# Nanobody variants against a Bacillota quinol monooxygenase

Target, quinol monooxygenase from Bacillota: MIKIVAKNYVKADKVKDYIELAKKLVIATNDKDAGCVHYQLYQDTKDPQVLTFLEEWESEEHLKQHMEAEHFKEMVPALSKFQEKPGELNIYRVAE

Starting nanobody, numbered sequentially along the chain: EVQLVESGGGLVQAGGSLRLSCVASGITISNNLMAWYRQPPGNERDWVATILLRIVAYADSVKGRFTVSRDNAKNTLYLQMNSLEPEDTATYYCWDLNADIWGQGTLVTVSS

Backbone model:
């Protein structure tokens, strides 16, 4: 079980476009990627420019397959261009 | 200033090996989504590999021949290229997708 928190700082005038594209990625990931337990975009309640993906994957192999998918290769690079500043990516396993 | 600087390119004969380095300064890349791309002469940039922590996804054309690794102490990403073929001739770029920053590239020429 792998948990991912991908926090993004989106340009103010691009928030709507970011959400539109990111929702397509969310739909494709949930529809097509085996081992996807949770994959959703969340908006910070105090700062609308802060958009965070919360993800949960059954295994590293499933996450690898997600990174190989056409929707990942197309949409993740496209989303990176909306950043106002570098995002923060944190990855977790269940504490042992 | 935030920079990615590739090095290690050069002229090599088919069947040979090279190791490329991508050194980051002004930014820590240890937890970032990083990629290698290549641009053959007269063509668009092609995806080579993507790395997150120890997880690496490779393009089919390079699987089994190329290996990506990361040295967090040196803030450096590596591309080990073995069994090189003339079609591997390209300028190789590293990309930090979290920061949307590219290096300037390093040229690899594989002669037959």
């Amino acid at each position: 079980m792998i948990k991912i928190v991908a926090k993004n700082y989106v340009k103010a005038d691009k928030v709507k476009d970011y959400i539109e594209l990111a929702k397509k990625l969310v739909i494709a990931t949930n529809d097509k990627d085996a081992g996807c337990v949770h994959y959703q975009l969340y908006q910070d309640t105090k700062d609308p420019q802060v958009l965070t993906f919360l993800e949960e994957w059954e295994s590293e192999e499933h996450l690898k397959q997600h990174m190989e998918a056409e929707h990942f290769k197309e949409m993740v690079p496209a989303l990176s261009k909306f950043q106002e500043k570098p995002g923060e990516l944190n990855i977790y396993r269940v504490a042992e | 200033e935030v920079q990615l600087v590739e090095s290690g390119g050069g002229l090599v004969q088919a069947g040979g090996s090279l190791r490329l380095s991508c050194v980051a300064s002004g930014i820590t890349i240890s937890n970032n989504l990083m990629a290698w791309y290549r641009q053959p002469p007269g063509n668009e940039r092609d995806w080579v590999a993507t790395i997150l922590l120890r997880i690496v996804a490779y393009a089919d054309s390079v699987k089994g021949r190329f290996t990506v690794s990361r040295d967090n102490a040196k803030n450096t990403l590596y591309l080990q290229m073995n069994s090189l073929e003339p079609e591997d001739t390209a300028t190789y770029y590293c990309w930090d997708l979290n920061a949307d920053i590219w290096g300037q590239g390093t040229l690899v020429t594989v002669s037959s």

All structures and binding effects were computed, not measured.

## Trial 1

T50N, L53A and V56L altered the binder's CDR2, where Thr50 packed against target Met67, Leu53 against target Ile91, and Val56 grazed target Lys64. Predicted recognition of the target was poorer than in the starting design, which remained the running best. All three replacements made only marginal contact, suggesting a cost from lost hydrophobic packing.

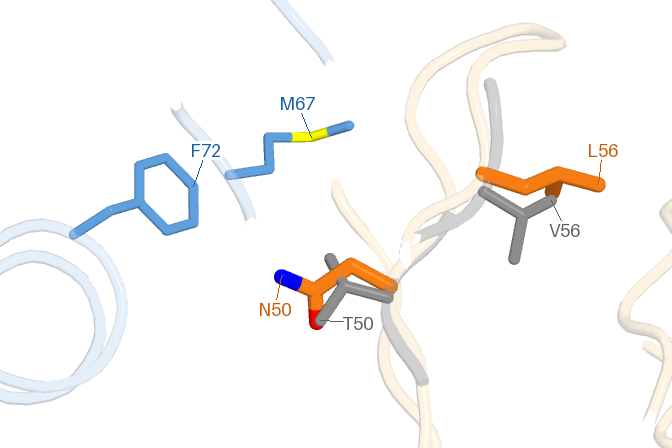
T50N and V56L with target Met67 and Phe72; old side chains are gray, new ones orange and target residues blue. Dashes in these pictures mark polar contacts in a single prediction; a bond that most other predictions lack is treated as absent in the text.

## Trial 2

I55V and A57K changed CDR2 residues lying along a target helix, Ile55 against its Glu60, Leu63 and Lys64, and Ala57 against its Met67 and Glu68. This form was predicted to grip the target far less tightly. No reliable pose emerged; valine may have underfilled its site, or lysine crowded the helix.

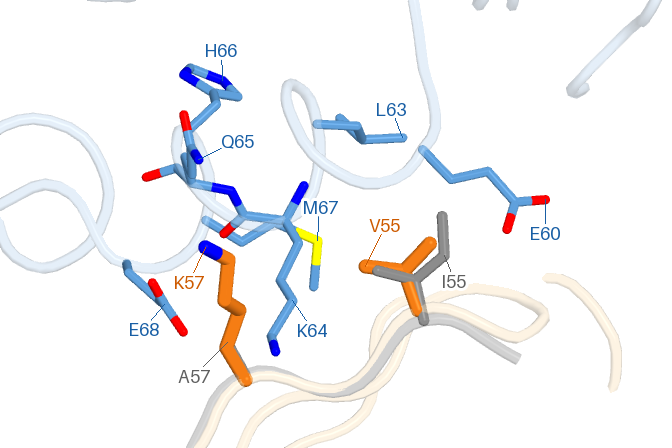
I55V and A57K laid onto the earlier pose, with target Glu60 and Leu63 through Glu68.

## Trial 3

V56G replaced the valine grazing target Lys64, and A99S the CDR3 alanine against target Pro86. The mutant was expected to bind more avidly and became the running best. Both contacts persisted. Binder Trp47 and the Tyr58 backbone engaged target Glu68, binder Leu97 moved from target Pro77 to Val76, and binder Thr50 loosened from target Met67. Glycine's flexibility may have let CDR2 settle, although neither mutation was isolated.

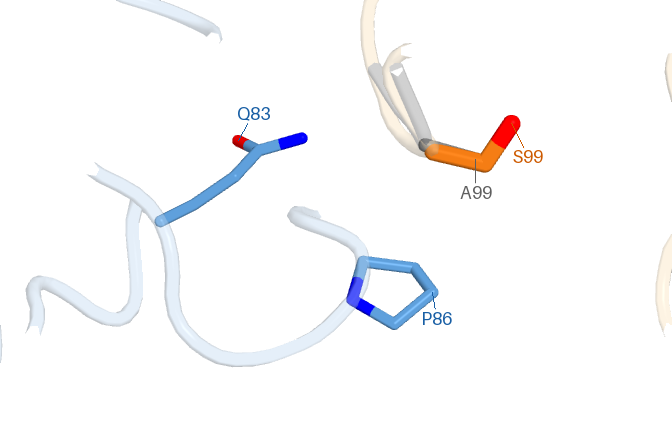
A99S with target Gln83 and Pro86.

## Trial 4

L53M and W95I replaced the leucine on target Ile91 and the CDR3 tryptophan on target Pro77. The variant's predicted affinity sank below the running best. Met53 preserved the packing, but Ile95 made no stable contact, and binder Asp100 lost its hydrogen bond to target Ser80. Removing a broad aromatic face from the proline was the likelier cause.

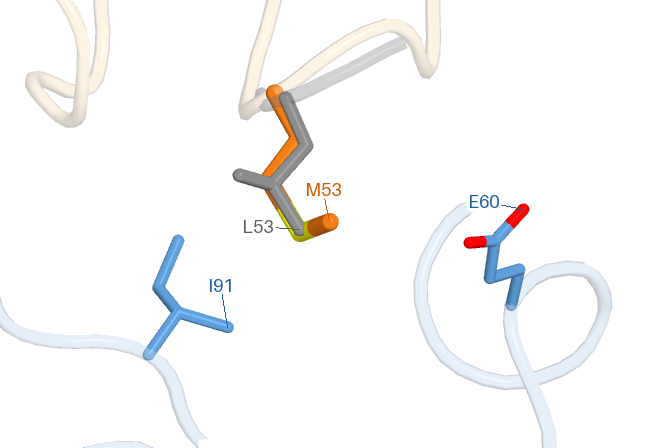
L53M with target Glu60 and Ile91.

## Trial 5

N32L changed a CDR1 asparagine that brushed target Leu89, and L53V shortened the side chain on target Ile91. The modelled complex bound less tightly than the running best. Val53 still reached its partner, whereas Leu32 found none. Binder Asp100 traded its hydrogen bond to target Ser80 for a salt bridge with target Lys81, possibly reflecting an unfavorable CDR3 shift.

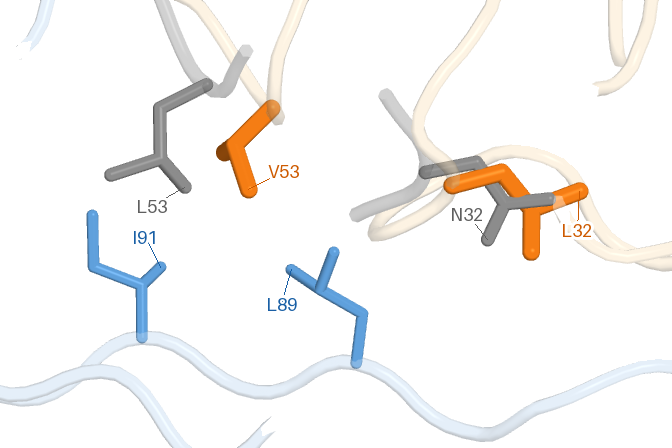
L53V and N32L with target Leu89 and Ile91.

## Trial 6

L52W enlarged a CDR2 residue nestled among target Leu63, Met67 and Ile91, while S99N replaced the serine on target Pro86. Predicted recognition was far poorer than in the running best. The variant could not be placed with confidence, perhaps because tryptophan was too bulky for that hydrophobic site.

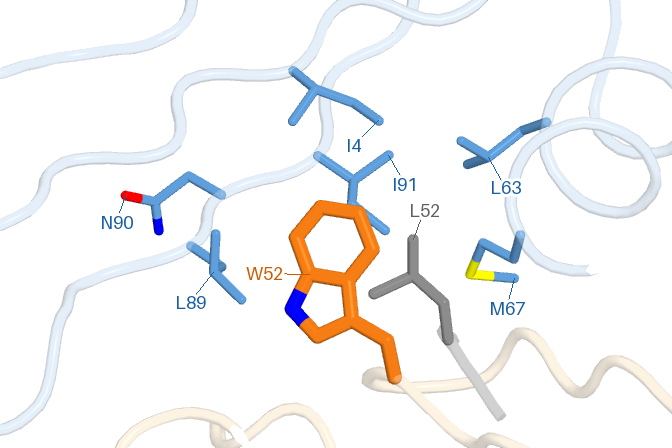
L52W with target Ile4, Leu63, Met67 and Leu89 through Ile91.

## Trial 7

L53D and L97N substituted polar residues for the leucines on target Ile91 and Val76, respectively. This form was predicted to grip more tightly and became the running best. Asp53 still packed against target Ile91, while Asn97 only skimmed target Val76, Ser80 and Gln83. Binder Asn98 gained another hydrogen bond to the target Gly87 backbone, and binder Asp100 packed against target Lys81. Better CDR3 seating may have outweighed a close approach between like-charged binder Arg54 and target Arg93.

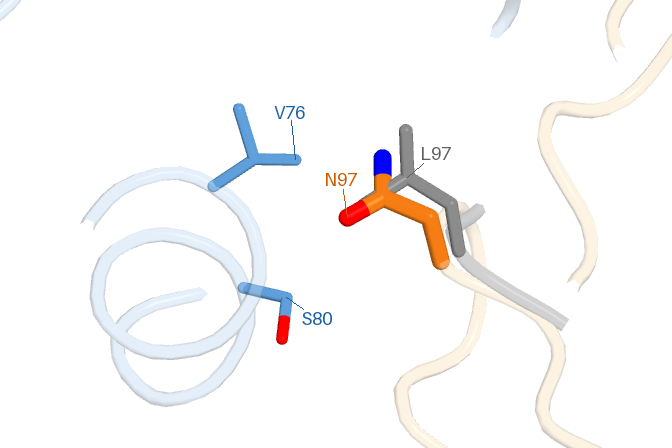
L97N with target Val76 and Ser80.

## Trial 8

L33Y replaced the CDR1 leucine on target Phe72, R54S the CDR2 arginine salt-bridged to target Glu60, and G56Y the glycine near target Lys64. The mutant was expected to bind less avidly than the running best. Tyr33 additionally reached target Met67 and Leu89, but the salt bridge disappeared, as did the binder Tyr58 backbone bond to target Glu68. That bond had arrived with Gly56, hinting that tyrosine reversed a useful loop adjustment.

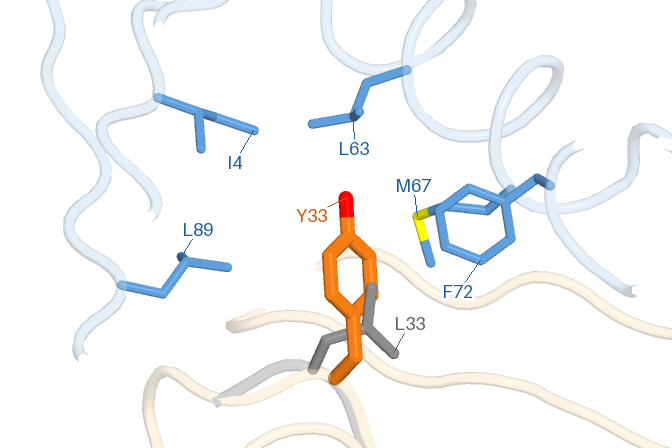
L33Y with target Ile4, Leu63, Met67, Phe72 and Leu89.

## Trial 9

N31F altered a CDR1 residue skimming target Leu89, Asn90 and Ile91, and D53T replaced the aspartate on target Ile91. Computed affinity fell below the running best. Phe31 only grazed target Leu89, and Thr53 kept its packing. The contacts explained little, though removing a negative charge near target Arg93 may have mattered.

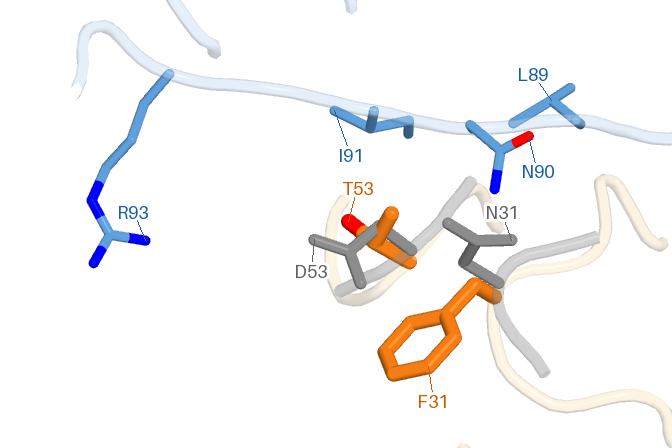
N31F and D53T with target Leu89, Asn90, Ile91 and Arg93.

## Trial 10

T50E lengthened a residue in slight contact with target Met67, and L52V shortened the leucine among target Leu63, Met67, Leu89 and Ile91. The modelled complex bound about as tightly as the running best, which was retained. Glu50 packed against target Met67 and Phe72, whereas Val52 no longer reached target Ile91. Gain and loss may have cancelled.

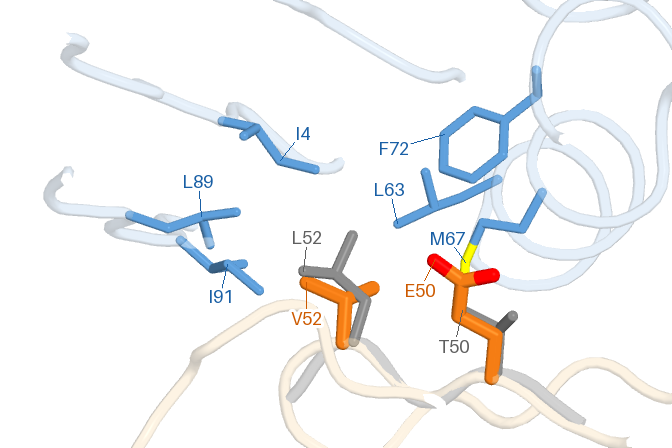
L52V and T50E with target Ile4, Leu63, Met67, Phe72, Leu89 and Ile91.

## Trial 11

W95N replaced the tryptophan on target Pro77, and D100K reversed the charge of a CDR3 residue that hydrogen-bonded to target Ser80 and lay against target Lys81. Predicted recognition was much poorer than in the running best. Asn95 made no lasting contact, Lys100 sat against the like-charged target Lys81, and hydrogen bonds to target Ser80 and Gly87 vanished. CDR3 had apparently lost its anchoring.

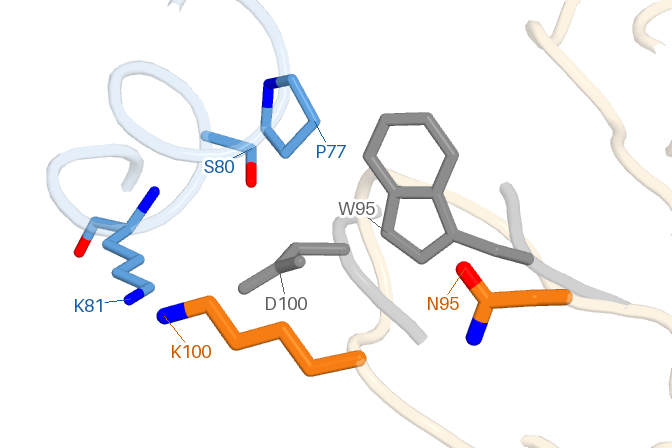
D100K and W95N with target Pro77, Ser80 and Lys81.

## Trial 12

L52R replaced the leucine in the hydrophobic site around target Met67, and R54Y the arginine paired with target Glu60. This form was predicted to grip far less tightly. Arg52 formed a salt bridge with target Glu55 and Tyr54 hydrogen-bonded to target Glu60, but CDR3 lost bonds to target Ser80 and the Gly87 backbone. Accommodating a long, charged side chain among nonpolar residues probably disturbed the interface.

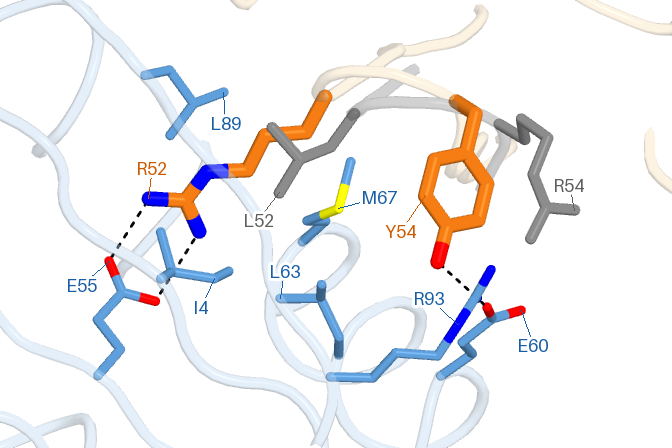
L52R and R54Y with target Ile4, Glu55, Glu60, Leu63, Met67, Leu89 and Arg93.

## Trial 13

L33V, I55H and W95Y changed the residues on target Phe72, the target Glu60–Met67 stretch and target Pro77, respectively. The mutant was expected to bind far less avidly than the running best. Val33 scarcely reached its partner, His55 lost target Met67, and Tyr95 left the proline to hydrogen-bond with target Ser80. One polar bond seemingly could not offset three weakened hydrophobic contacts.

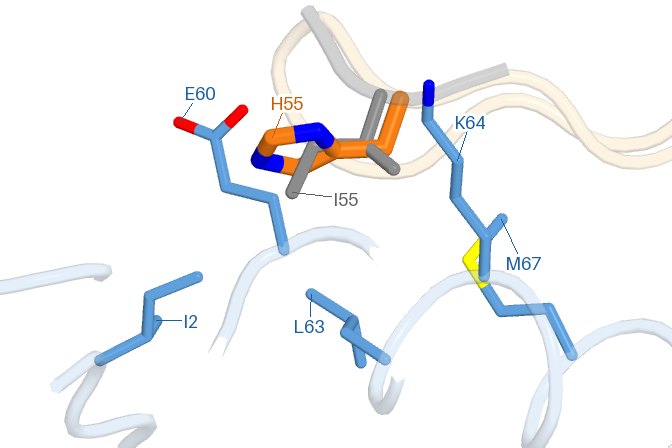
I55H with target Ile2, Glu60, Leu63, Lys64 and Met67.

## Trial 14

S99V replaced the serine on target Pro86, and D100Y the aspartate bonded to target Ser80. Predicted affinity dropped below the running best. Both new residues preserved the packing, but Tyr100 lacked the hydrogen bond. Binder Asn97 bonded to target Ser80 instead, perhaps an inadequate substitute.

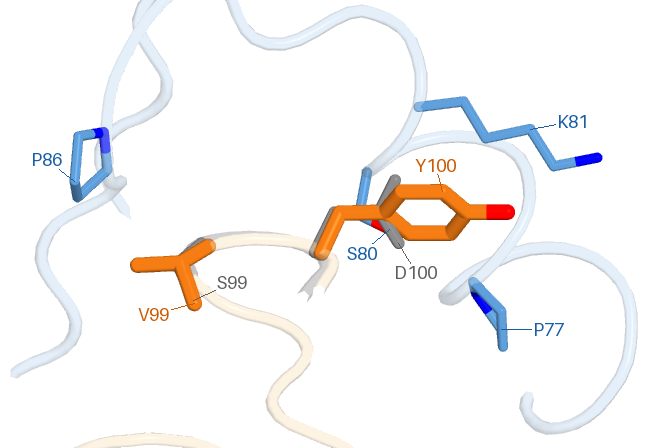
D100Y and S99V with target Pro77, Ser80, Lys81 and Pro86.

## Trial 15

D53E lengthened the aspartate on target Ile91, and D100S shortened the one on target Ser80 and Lys81. The modelled complex bound roughly as tightly as the running best, and neither mutation was kept. Glu53 added a salt bridge with target Arg93. Ser100 lost target Lys81 but still bonded to target Ser80, suggesting that this bond mattered more than the charge.

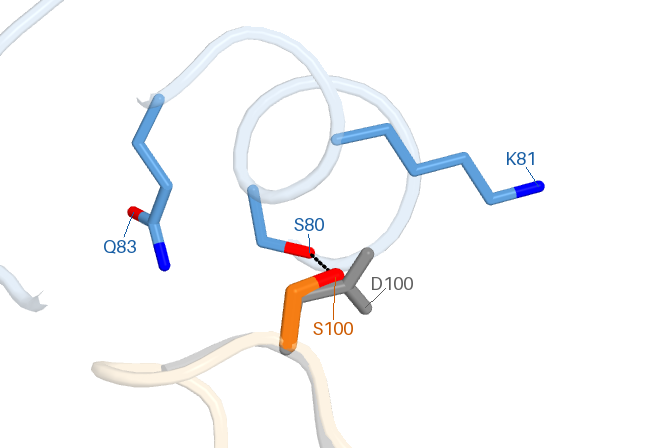
D100S with target Ser80, Lys81 and Gln83.

## Trial 16

N32H changed a residue with no stable contact, N98Q the CDR3 asparagine bonded to the target Gly87 backbone, and D100N the aspartate bonded to target Ser80. Predicted recognition improved, making this the running best. Gln98 retained the backbone-to-backbone bond to target Gly87, gave up the side-chain one, and gained a backbone bond to target Gln83 and packing on target Leu89. Asn100 still bonded to target Ser80, and His32 remained unengaged. The wider reach of Gln98 plausibly helped, even as binder Arg54 lost its salt bridge with target Glu60.

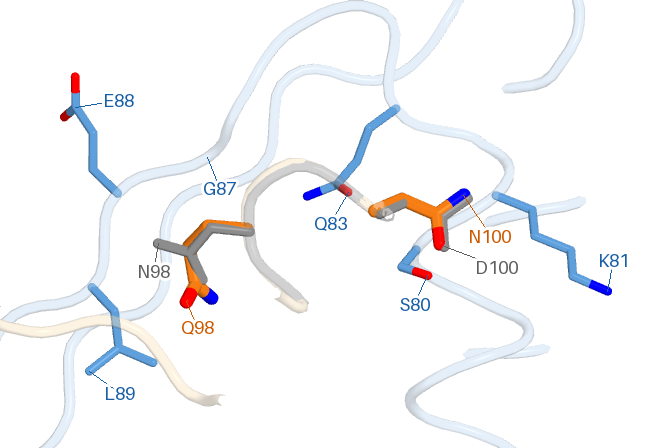
N98Q and D100N with target Ser80, Lys81, Gln83, Gly87, Glu88 and Leu89.

## Trial 17

I27K replaced the CDR1 isoleucine on target Pro86, and R54P an arginine now lacking a stable partner. This form was predicted to grip less tightly than the running best. Lys27 made no persistent contact, and Pro54 merely brushed target Glu60. Binder Asp53 and Gln98 lost packing on target Ile91 and Leu89, respectively. Both the lost hydrophobic contact and proline's backbone constraint could have contributed.

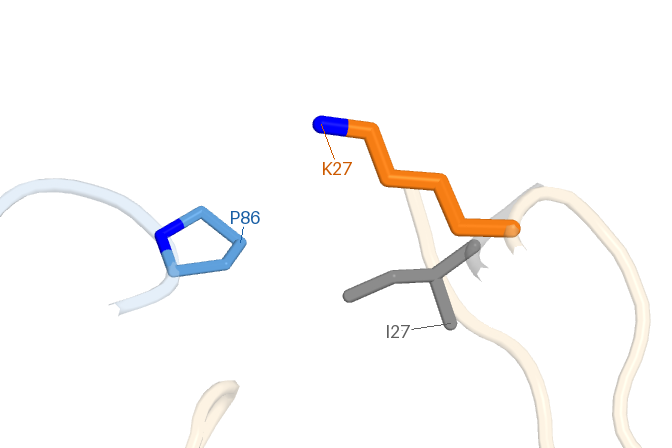
I27K with target Pro86.

## Final design and target preferences

The best design, from trial 16, carried N32H, L53D, V56G, L97N, N98Q, A99S and D100N. It ranked far above the start in predicted binding, with a confidently modelled interface.

Final nanobody: EVQLVESGGGLVQAGGSLRLSCVASGITISNHLMAWYRQPPGNERDWVATILDRIGAYADSVKGRFTVSRDNAKNTLYLQMNSLEPEDTATYYCWDNQSNIWGQGTLVTVSS

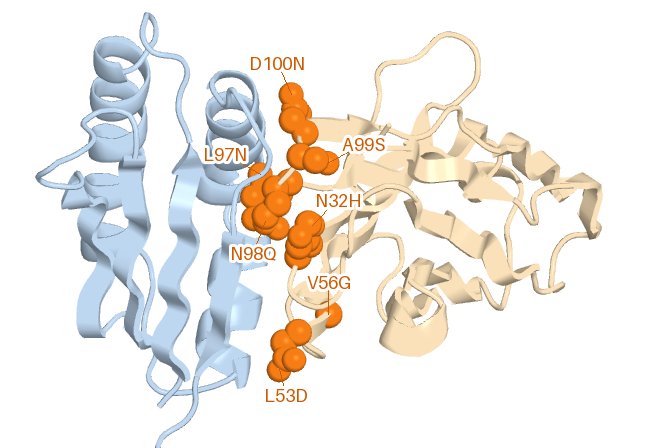
The whole final complex, with the target pale blue, the binder pale orange and side chains differing from the start as orange spheres.

Because mutations were always combined, preferences at single positions remained inferences. The predictions favored a hydrophobic core of medium aliphatic side chains: binder Leu52 among target Leu63, Met67, Leu89 and Ile91, binder Ile55 along the target Glu60–Met67 stretch, and binder Leu33 on target Phe72. They also favored binder Trp95 on target Pro77, and binder Ile27 and a small residue 99 on target Pro86.

Around this core, the predictions favored small binder residues at 56 and 57 and an acidic one at 53, where the final aspartate formed a salt bridge with target Arg93. In CDR3, they favored Gln98 along target Gly87 and Leu89, and a compact polar residue 100 that could hydrogen-bond to target Ser80. They disfavored variants with tryptophan or arginine at binder position 52, lysine or tyrosine at 100, or any tested replacement of Ile55 or Trp95.